# A nanobody interface, one side chain at a time

Our target is a dinitrogenase iron-molybdenum cofactor biosynthesis domain-containing protein from the TACK group.

Target sequence: MRIAVPVVKSGDKILLVPHFGRAPSFAIIDLDGNSYRIVEIFQNPFLTHSHGRGVGVVNELVKKGVNTLLSLGAGYGAYYRLRELGIKIYYVTPPQGKKTMTLQEAMEMFLAGKAEEATGPREEDESH

Starting nanobody, numbered sequentially along the chain: EVQLVESGGGLVQPGGSLRLSCAASGFTFSDNTMAWYRQAPGKGRELVAGIMIFGATYYADSVKGRFTISRDNAKNTLYLQMNSLRPEDTAVYYCAALALSLRRFRLSPAYWGQGTLVTVSS

The predicted pose of the binder on its target:
């Protein structure tokens, strides 16, 4: 399983960001059972574009062999493009009382079966 | 300052039980995967059991069904219940806090306790 996670580096931490197309970077994770590793963290090459950021990012993820997105959210355009390409989408939400979520927390929430498989877009704000 | 302080080690007969505790301070305990490692004389440290931030657990094959890891986030304490102890379980047991390492690209021990000795002998 190859998972993409929209992220930003903040000091020595890697945090999830809510906006798929506007994420500064993406972490590419290979998951095998309960073991995972970072394959790469790449900068979003479309971050400065006015339009088409979500589509451009999706195309890059497909080229890298991504089959799963783990994210705080996905807007309407990104969601339907990902579905069209057969990429599964799982949503996570920061734990109660927290405003942010680390990559470690997101992966461990996914491994615990606590990520929600998406049935539609999730708005660009944090959680609902 | 981060501190991990193990307790509960001692001498026990084969087939006996012990419960280890690890008191944590100086970091947000609930934000970290916690694990027990052990080191037998003349060997390296090996993973015994881990417990993830959201409660998922994993065990070395040698201890599955005999050992149970647990955590109490309200008390900042990690536990290891060891049942059906065998002489080969004799080791110094270490509490560890794990963090995602960008240099190693995986979850790795960031902090260690001082260890507590468990001796299983008749």
């Amino acid at each position: 399983m190859r998972i993409a996670v929209p992220v930003v580096k903040s000091g020595d931490k890697i945090l999830l960001v809510p906006h798929f197309g506007r994420a500064p970077s993406f972490a590419i994770i290979d998951l095998d059972g309960n073991s995972y590793r970072i394959v790469e963290i790449f900068q979003n090459p479309f971050l400065t574009h006015s339009h088409g950021r979500g589509v451009g990012v999706v195309n890059e993820l497909v080229k890298k062999g991504v089959n799963t997105l783990l994210s705080l959210g996905a807007g309407y355009g990104a969601y339907y493009r990902l579905r069209e390409l057969g990429i599964k989408i799982y949503y996570v939400t920061p734990p109660q009382g927290k405003k942010t979520m680390t990559l470690q927390e997101a992966m461990e929430m996914f491994l615990a079966g606590k990520a929600e498989e998406a049935t539609g877009p999730r708005e660009e704000d944090e959680s609902h | 300052e981060v501190q991990l302080v193990e307790s509960g080690g001692g001498l026990v007969q084969p087939g006996g039980s012990l419960r280890l505790s690890c008191a944590a301070s100086g970091f947000t305990f609930s934000d970290n995967t916690m694990a027990w490692y052990r080191q037998a004389p003349g060997k390296g440290r090996e993973l015994v059991a881990g417990i993830m931030i959201f409660g998922a657990t994993y065990y070395a094959d040698s201890v599955k069904g005999r050992f149970t890891i647990s955590r109490d986030n309200a008390k900042n304490t990690l536990y290891l219940q060891m049942n059906s102890l065998r002489p080969e379980d004799t080791a110094v047991y270490y509490c560890a806090a794990l963090a995602l390492s960008l240099r190693r690209f995986r979850l790795s021990p960031a902090y260690w306790g001082q260890g507590t000795l468990v001796t299983v002998s008749s």

All the structures and binding effects here come from a prediction model, and none is a laboratory measurement.

## CDR2 and the target helix

Our first trial is I to L at position 53 of the binder, in CDR2. Against the target, this variant is predicted to perform far better than the starting design. Both residues lie against the target's helical Q104, E105 and E108, with a backbone hydrogen bond to E108. The differences appear elsewhere: binder T57 gains a backbone hydrogen bond to target N34, and binder L107 reaches target Y36. Leucine branches farther from the backbone than isoleucine, which may help this particular design settle against the target. We carry L53 forward in the running best.

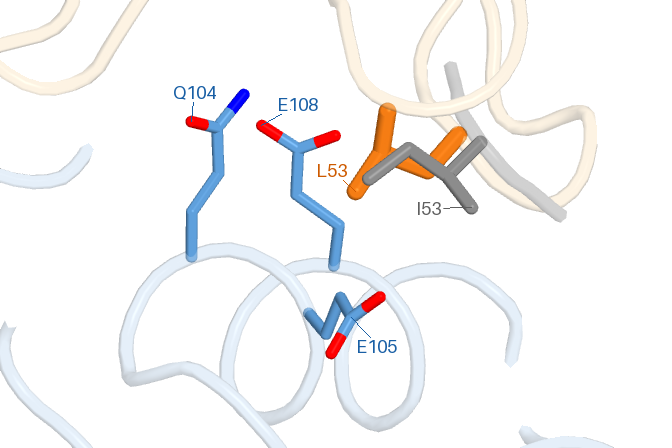
I to L at position 53, with the old side chain in gray, the new one in orange, and target Q104, E105 and E108 in blue. Dashes in these pictures mark polar contacts in a single prediction; the description keeps to bonds found in a majority of the models.

Now take L to F at position 53. The result is a large loss in predicted affinity. Leucine sits along the target helix, but with phenylalanine the model cannot place the binder reliably, so we have no new contacts to trust. Both side chains are hydrophobic, which suggests that the trouble is the ring's size or shape. We keep leucine.

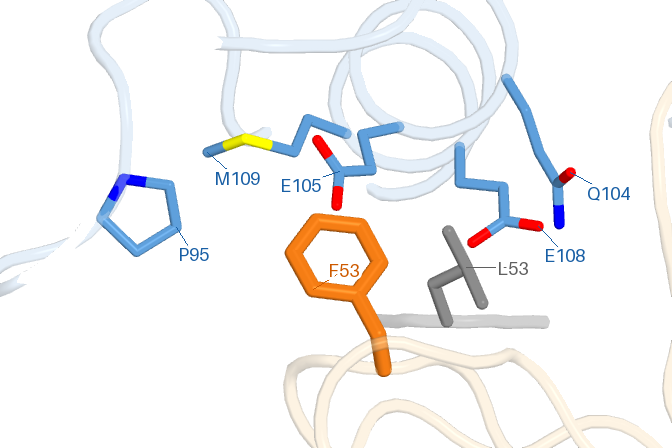
L to F at position 53, beside target P95, Q104, E105, E108 and M109.

## CDR3 around target Q104

Over in CDR3, the mutation is L to Y at position 107. This sequence is predicted to bind much more loosely than the running best. The leucine rests against target Y36 and Q104, whereas the tyrosine variant has no dependable docked arrangement. A longer, rigid side chain with a hydroxyl at its tip may not fit there. L107 stays.

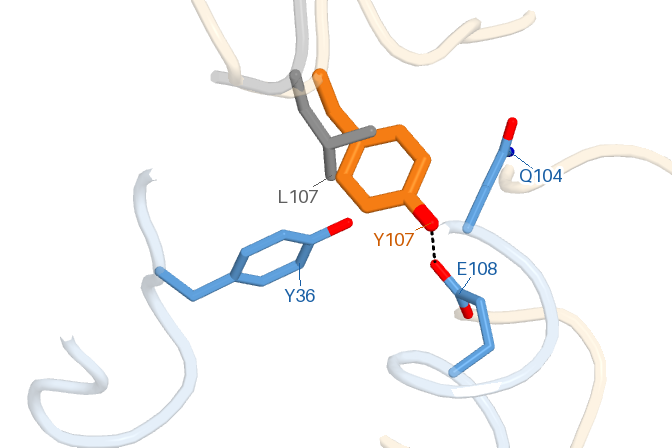
L to Y at position 107, with target Y36, Q104 and E108.

What about A to H at position 99, also in CDR3? Make that mutation, and predicted binding goes up. Alanine only grazes target Q104, and histidine does the same. The added contact is over in CDR2, where binder M52 now meets target Y36. Perhaps histidine influences how the loops sit, but its own contacts do not explain the gain. H99 joins L53 in the running best.

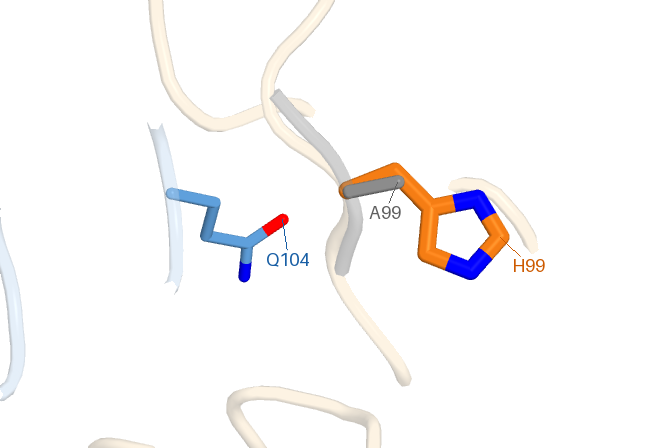
A to H at position 99, near target Q104.

Next door we have L to F at position 100. The computed verdict is a large loss. Leucine nestles among target Y36, I38, L103 and Q104, where strand meets helix, and makes a backbone hydrogen bond to Q104. With phenylalanine, the binder's placement becomes uncertain. This largely hydrophobic patch seems to accommodate a branched side chain more readily than a broad ring, and we retain L100.

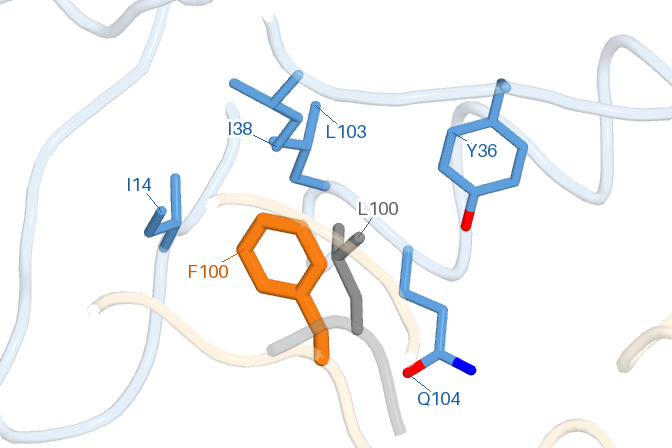
L to F at position 100, among target I14, Y36, I38, L103 and Q104.

## The CDR2 loop at positions 53 and 54

Back in CDR2, consider L to Y at position 53. In the prediction, this variant performs far worse than the running best. Leucine's contacts with target Q104, E105 and E108 give way to a complex the model cannot resolve with confidence. Tyrosine and phenylalanine fare alike here, so their shared ring is a likelier cause than the hydroxyl. L53 remains.

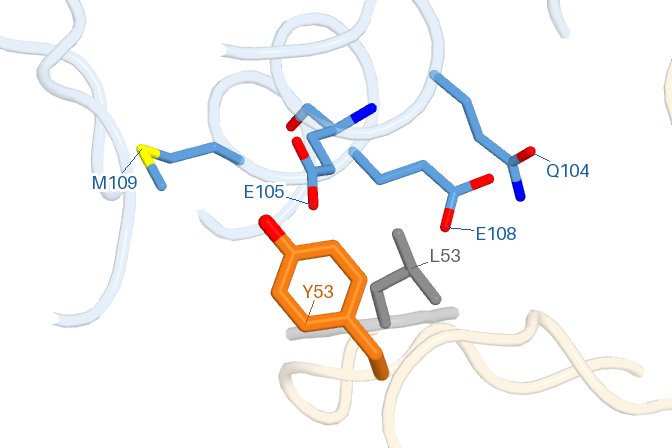
L to Y at position 53, overlaid on the earlier design's pose beside target Q104, E105, E108 and M109.

One residue along comes F to S at position 54, and predicted affinity falls sharply. The phenylalanine spans target E105, E108 and M109 in the helix, along with P95 and K114 in loops. The serine variant yields no trustworthy binding geometry. Remember that glutamate and lysine have carbon-rich stems, which a ring can cover just as it covers proline or methionine. Small, polar serine probably leaves that surface bare. We keep F54.

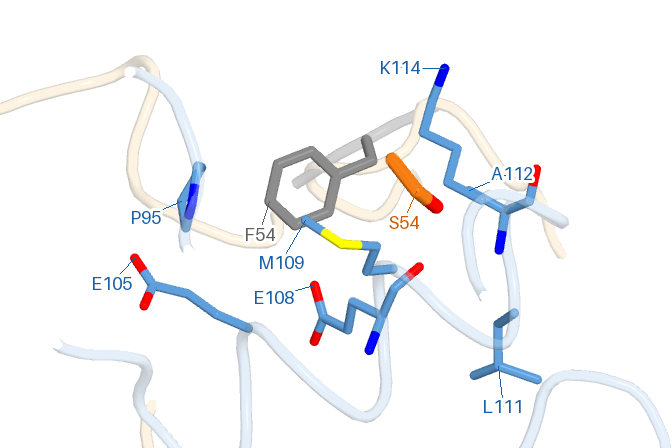
F to S at position 54, overlaid on the earlier design's pose with target residues including P95, E105, E108, M109 and K114.

## CDR3 at positions 98 and 100

Here the trial is L to N at position 98 of the binder. The sequence with asparagine is expected to bind far less tightly. Leucine makes only glancing contact with target Q104, yet the variant has no convincing docked position. So little contact does not explain so large a loss. One possibility is that L98 supports the shape of CDR3 in a way that a polar amide cannot. It stays in place.

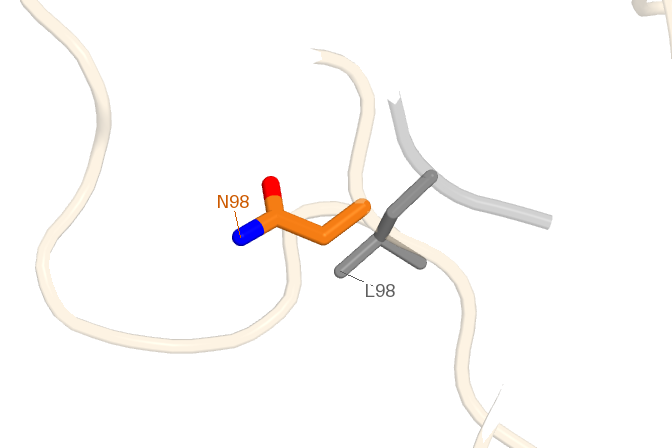
L to N at position 98, with no target residue close enough to be drawn.

Then we have L to K at position 100. Make this mutation, and modelled binding goes down steeply. In place of leucine's fit against target Y36, I38, L103 and Q104, we get no reliable complex. Lysine would bring a charge into a mostly nonpolar patch, where shedding its water is likely to be costly. Together with the phenylalanine result, this suggests that both shape and hydrophobicity matter. We hold on to L100.

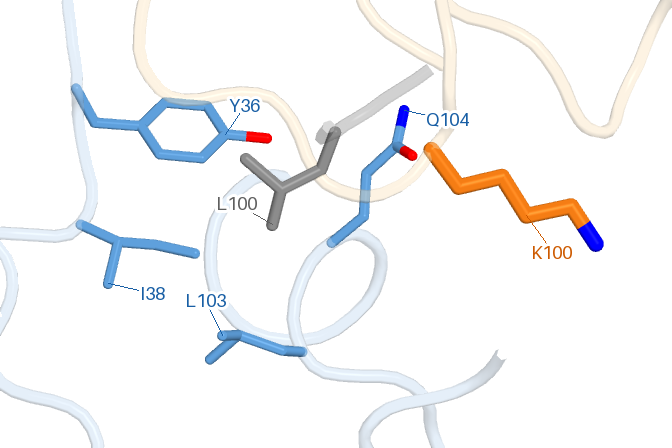
L to K at position 100, overlaid on the earlier design's pose among target Y36, I38, L103 and Q104.

## CDR1 and the flanks of CDR2

In CDR1, we come to N to Y at position 32. The predicted verdict is a gain. Neither residue keeps a steady contact with the target, although binder M52 now also touches target N34. Tyrosine might brace the neighbouring loops from within the binder, but the contacts leave the cause open. The running best now carries Y32, L53 and H99.

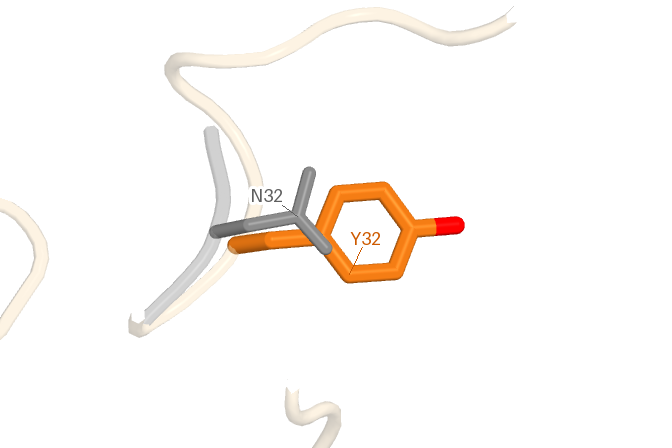
N to Y at position 32, with no target residue within drawing distance.

The next trial is Y to R at position 58, in CDR2. Against the target, this variant is computed to perform worse than the running best. Tyrosine brushes target N34, and arginine brushes target S35 instead. Meanwhile, binder M52 loses its contact with target N34, and binder F54 loses target P95. A change at the rim may therefore shift the more central parts of CDR2. We stay with Y58.

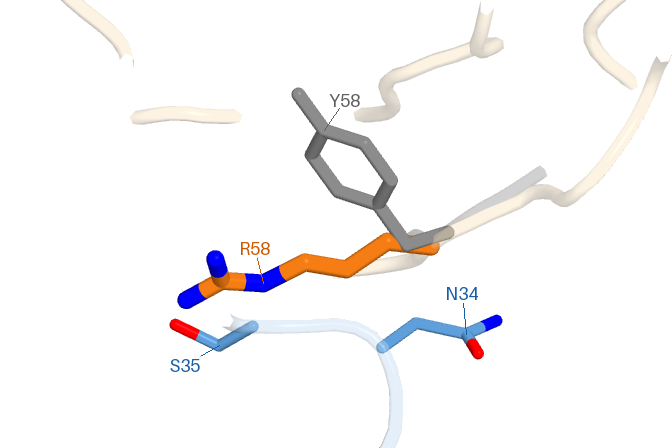
Y to R at position 58, near target N34 and S35.

With M to V at position 52, we see a large loss of predicted affinity. Methionine bridges target N34 and Y36 on one side and the helical E108 and L111 on the other. For the valine variant, the model finds no placement it is sure of. Valine is hydrophobic too, but it is short and branched, and probably cannot span that gap. M52 is retained.

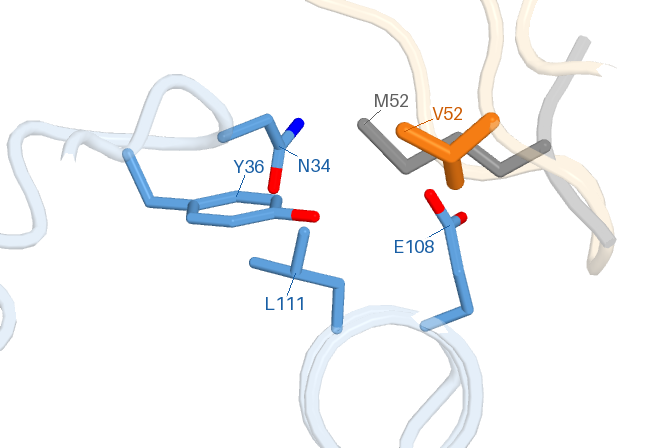
M to V at position 52, with target N34, Y36, E108 and L111.

Returning to CDR1, take T to D at position 33. The sequence containing aspartate is predicted to bind much more loosely. Threonine forms hydrogen bonds with target Q104 and E108. Aspartate keeps the bond to Q104, but loses the one to E108 and sets its own negative charge near that glutamate. Binder T57 also loses its backbone hydrogen bond to target N34. Trading a hydrogen bond for repulsion plausibly accounts for the drop, and we keep T33.

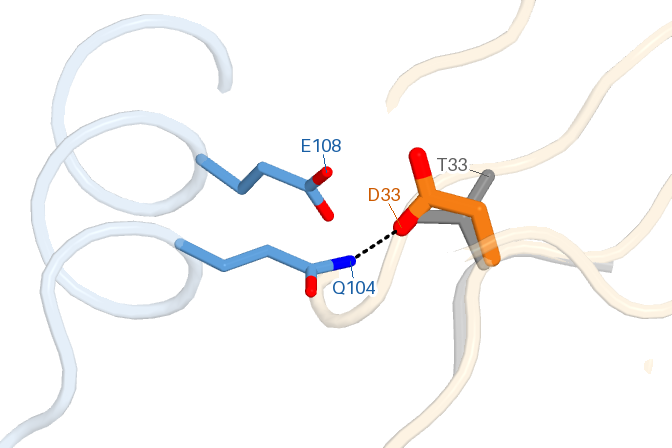
T to D at position 33, facing target Q104 and E108.

How about M to R at position 52? If you make this mutation, predicted binding goes down a long way. Arginine still lies against target E108 and L111, and adds a salt bridge to E108 and a hydrogen bond to the backbone of target N34. But methionine's contact with target Y36 is gone, as are the hydrogen bonds from binder T33 to target Q104 and from binder T57 to target N34. The new polar contacts apparently do not repay the disturbed fit. Methionine stays.

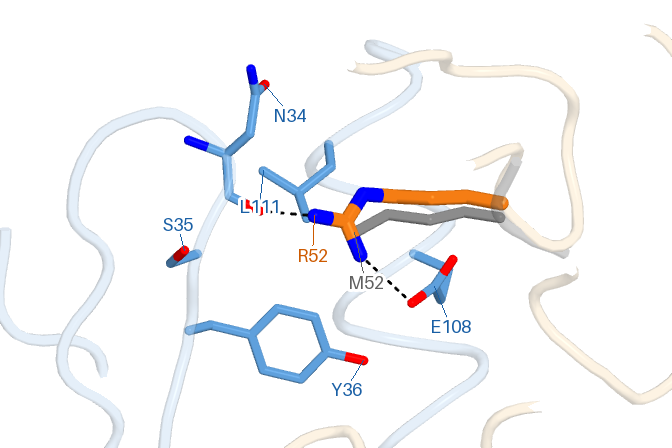
M to R at position 52, among target N34, S35, Y36, E108 and L111.

## CDR3 and target I14

Farther along CDR3 is L to K at position 102. The model's verdict is a heavy loss. Leucine leans on I14, in a target strand, while the lysine variant cannot be docked with any certainty. Target D12 is nearby, but evidently offers too little to compensate. The likely cost is the loss of a hydrophobic pairing, and we continue with L102.

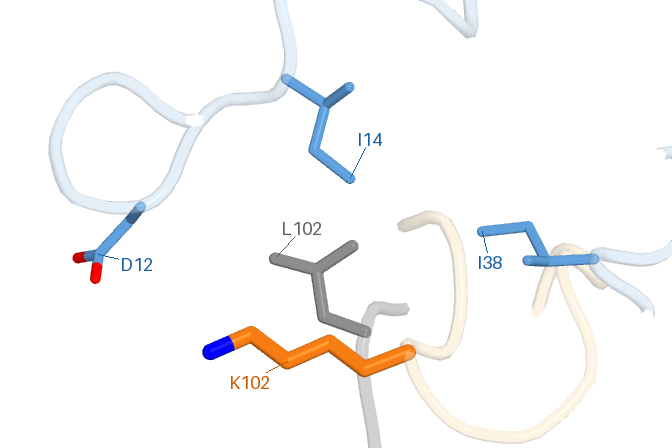
L to K at position 102, overlaid on the earlier design's pose near target D12, I14 and I38.

## CDR2 along target E105 and E108

Now comes L to I at position 53, which restores the starting residue. Predicted affinity is about level with the running best. Isoleucine keeps the contacts with target Q104 and E108 and the backbone hydrogen bond to E108. It loses touch with target E105, and binder T33 loses its hydrogen bond to target Q104.

Recall that these same side chains differ greatly in the first trial. The binder now has Y32 and H99, which may make the choice less important, although we cannot attribute that to either one. With no clear gain, L53 remains.

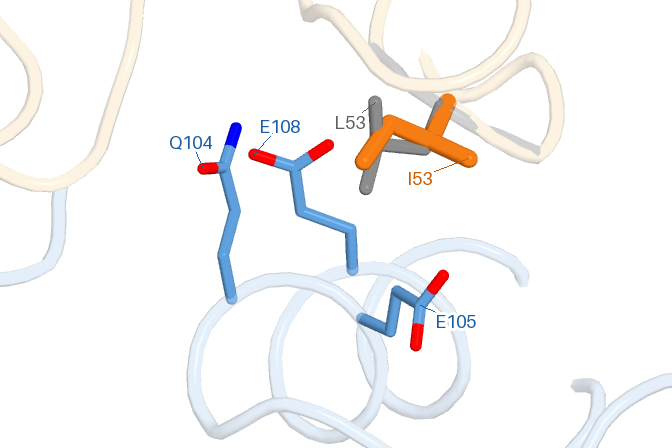
L to I at position 53, beside target Q104, E105 and E108.

Beside it, we have F to M at position 54. This variant is predicted to perform far worse than the running best. Phenylalanine covers target P95, E105, E108, M109 and K114, while methionine leaves the binding arrangement in doubt. Since serine also loses here, the inference is that the broad, rigid ring matters, and that hydrophobicity alone is not enough. We keep F54.

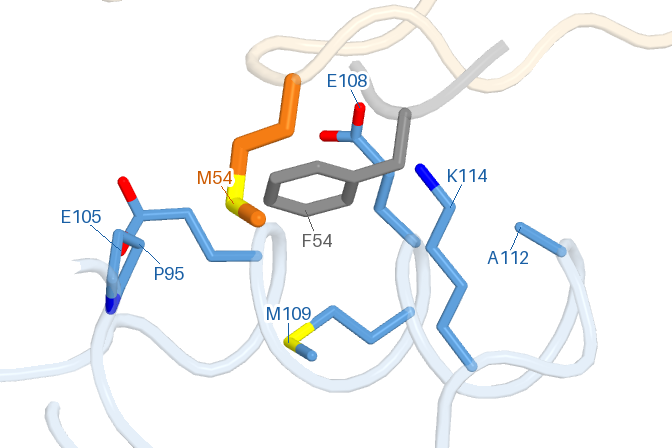
F to M at position 54, with target P95, E105, E108, M109, A112 and K114.

## The interface as a whole

The best design overall combines N to Y at position 32, I to L at position 53 and A to H at position 99. It is predicted to bind far better than the start, and its interface is modelled with confidence.

Final sequence: EVQLVESGGGLVQPGGSLRLSCAASGFTFSDYTMAWYRQAPGKGRELVAGIMLFGATYYADSVKGRFTISRDNAKNTLYLQMNSLRPEDTAVYYCAALHLSLRRFRLSPAYWGQGTLVTVSS

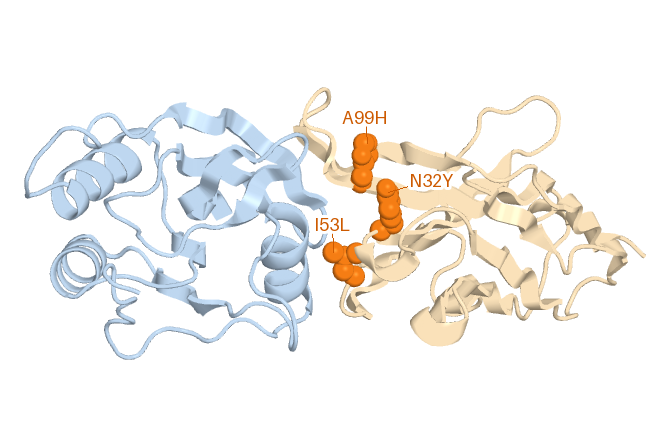
The final complex, with the target in pale blue, the binder in pale orange, and the changed side chains Y32, L53 and H99 as orange spheres.

So what does this target want from a binder? Along its helix, the predictions favor a hydrophobic CDR2: flexible methionine at 52, leucine at 53 and a phenylalanine ring at 54. Isoleucine does about as well at 53 once Y32 and H99 are present. Beside them, they favor neutral T33, hydrogen bonding to target Q104 and E108.

Toward the target's strands, the predictions favor leucines at binder positions 100, 102 and 107, which together cover target I14, Y36 and I38 and the helical L103 and Q104. Backbone hydrogen bonds link binder T57 to target N34 and binder F105 to target I38, and binder D31 forms a salt bridge with target K98 despite lying near target E105, though no trial varies those positions. Binder Y32, Y58, L98 and H99 are also favored, with little or no direct contact.

The predictions argue against aromatic rings at 53, 100 and 107, serine or methionine at 54, and valine or arginine at 52. They also favor keeping lysine out of the hydrophobic contacts at 100 and 102, and keeping negative charge at 33 away from target E108.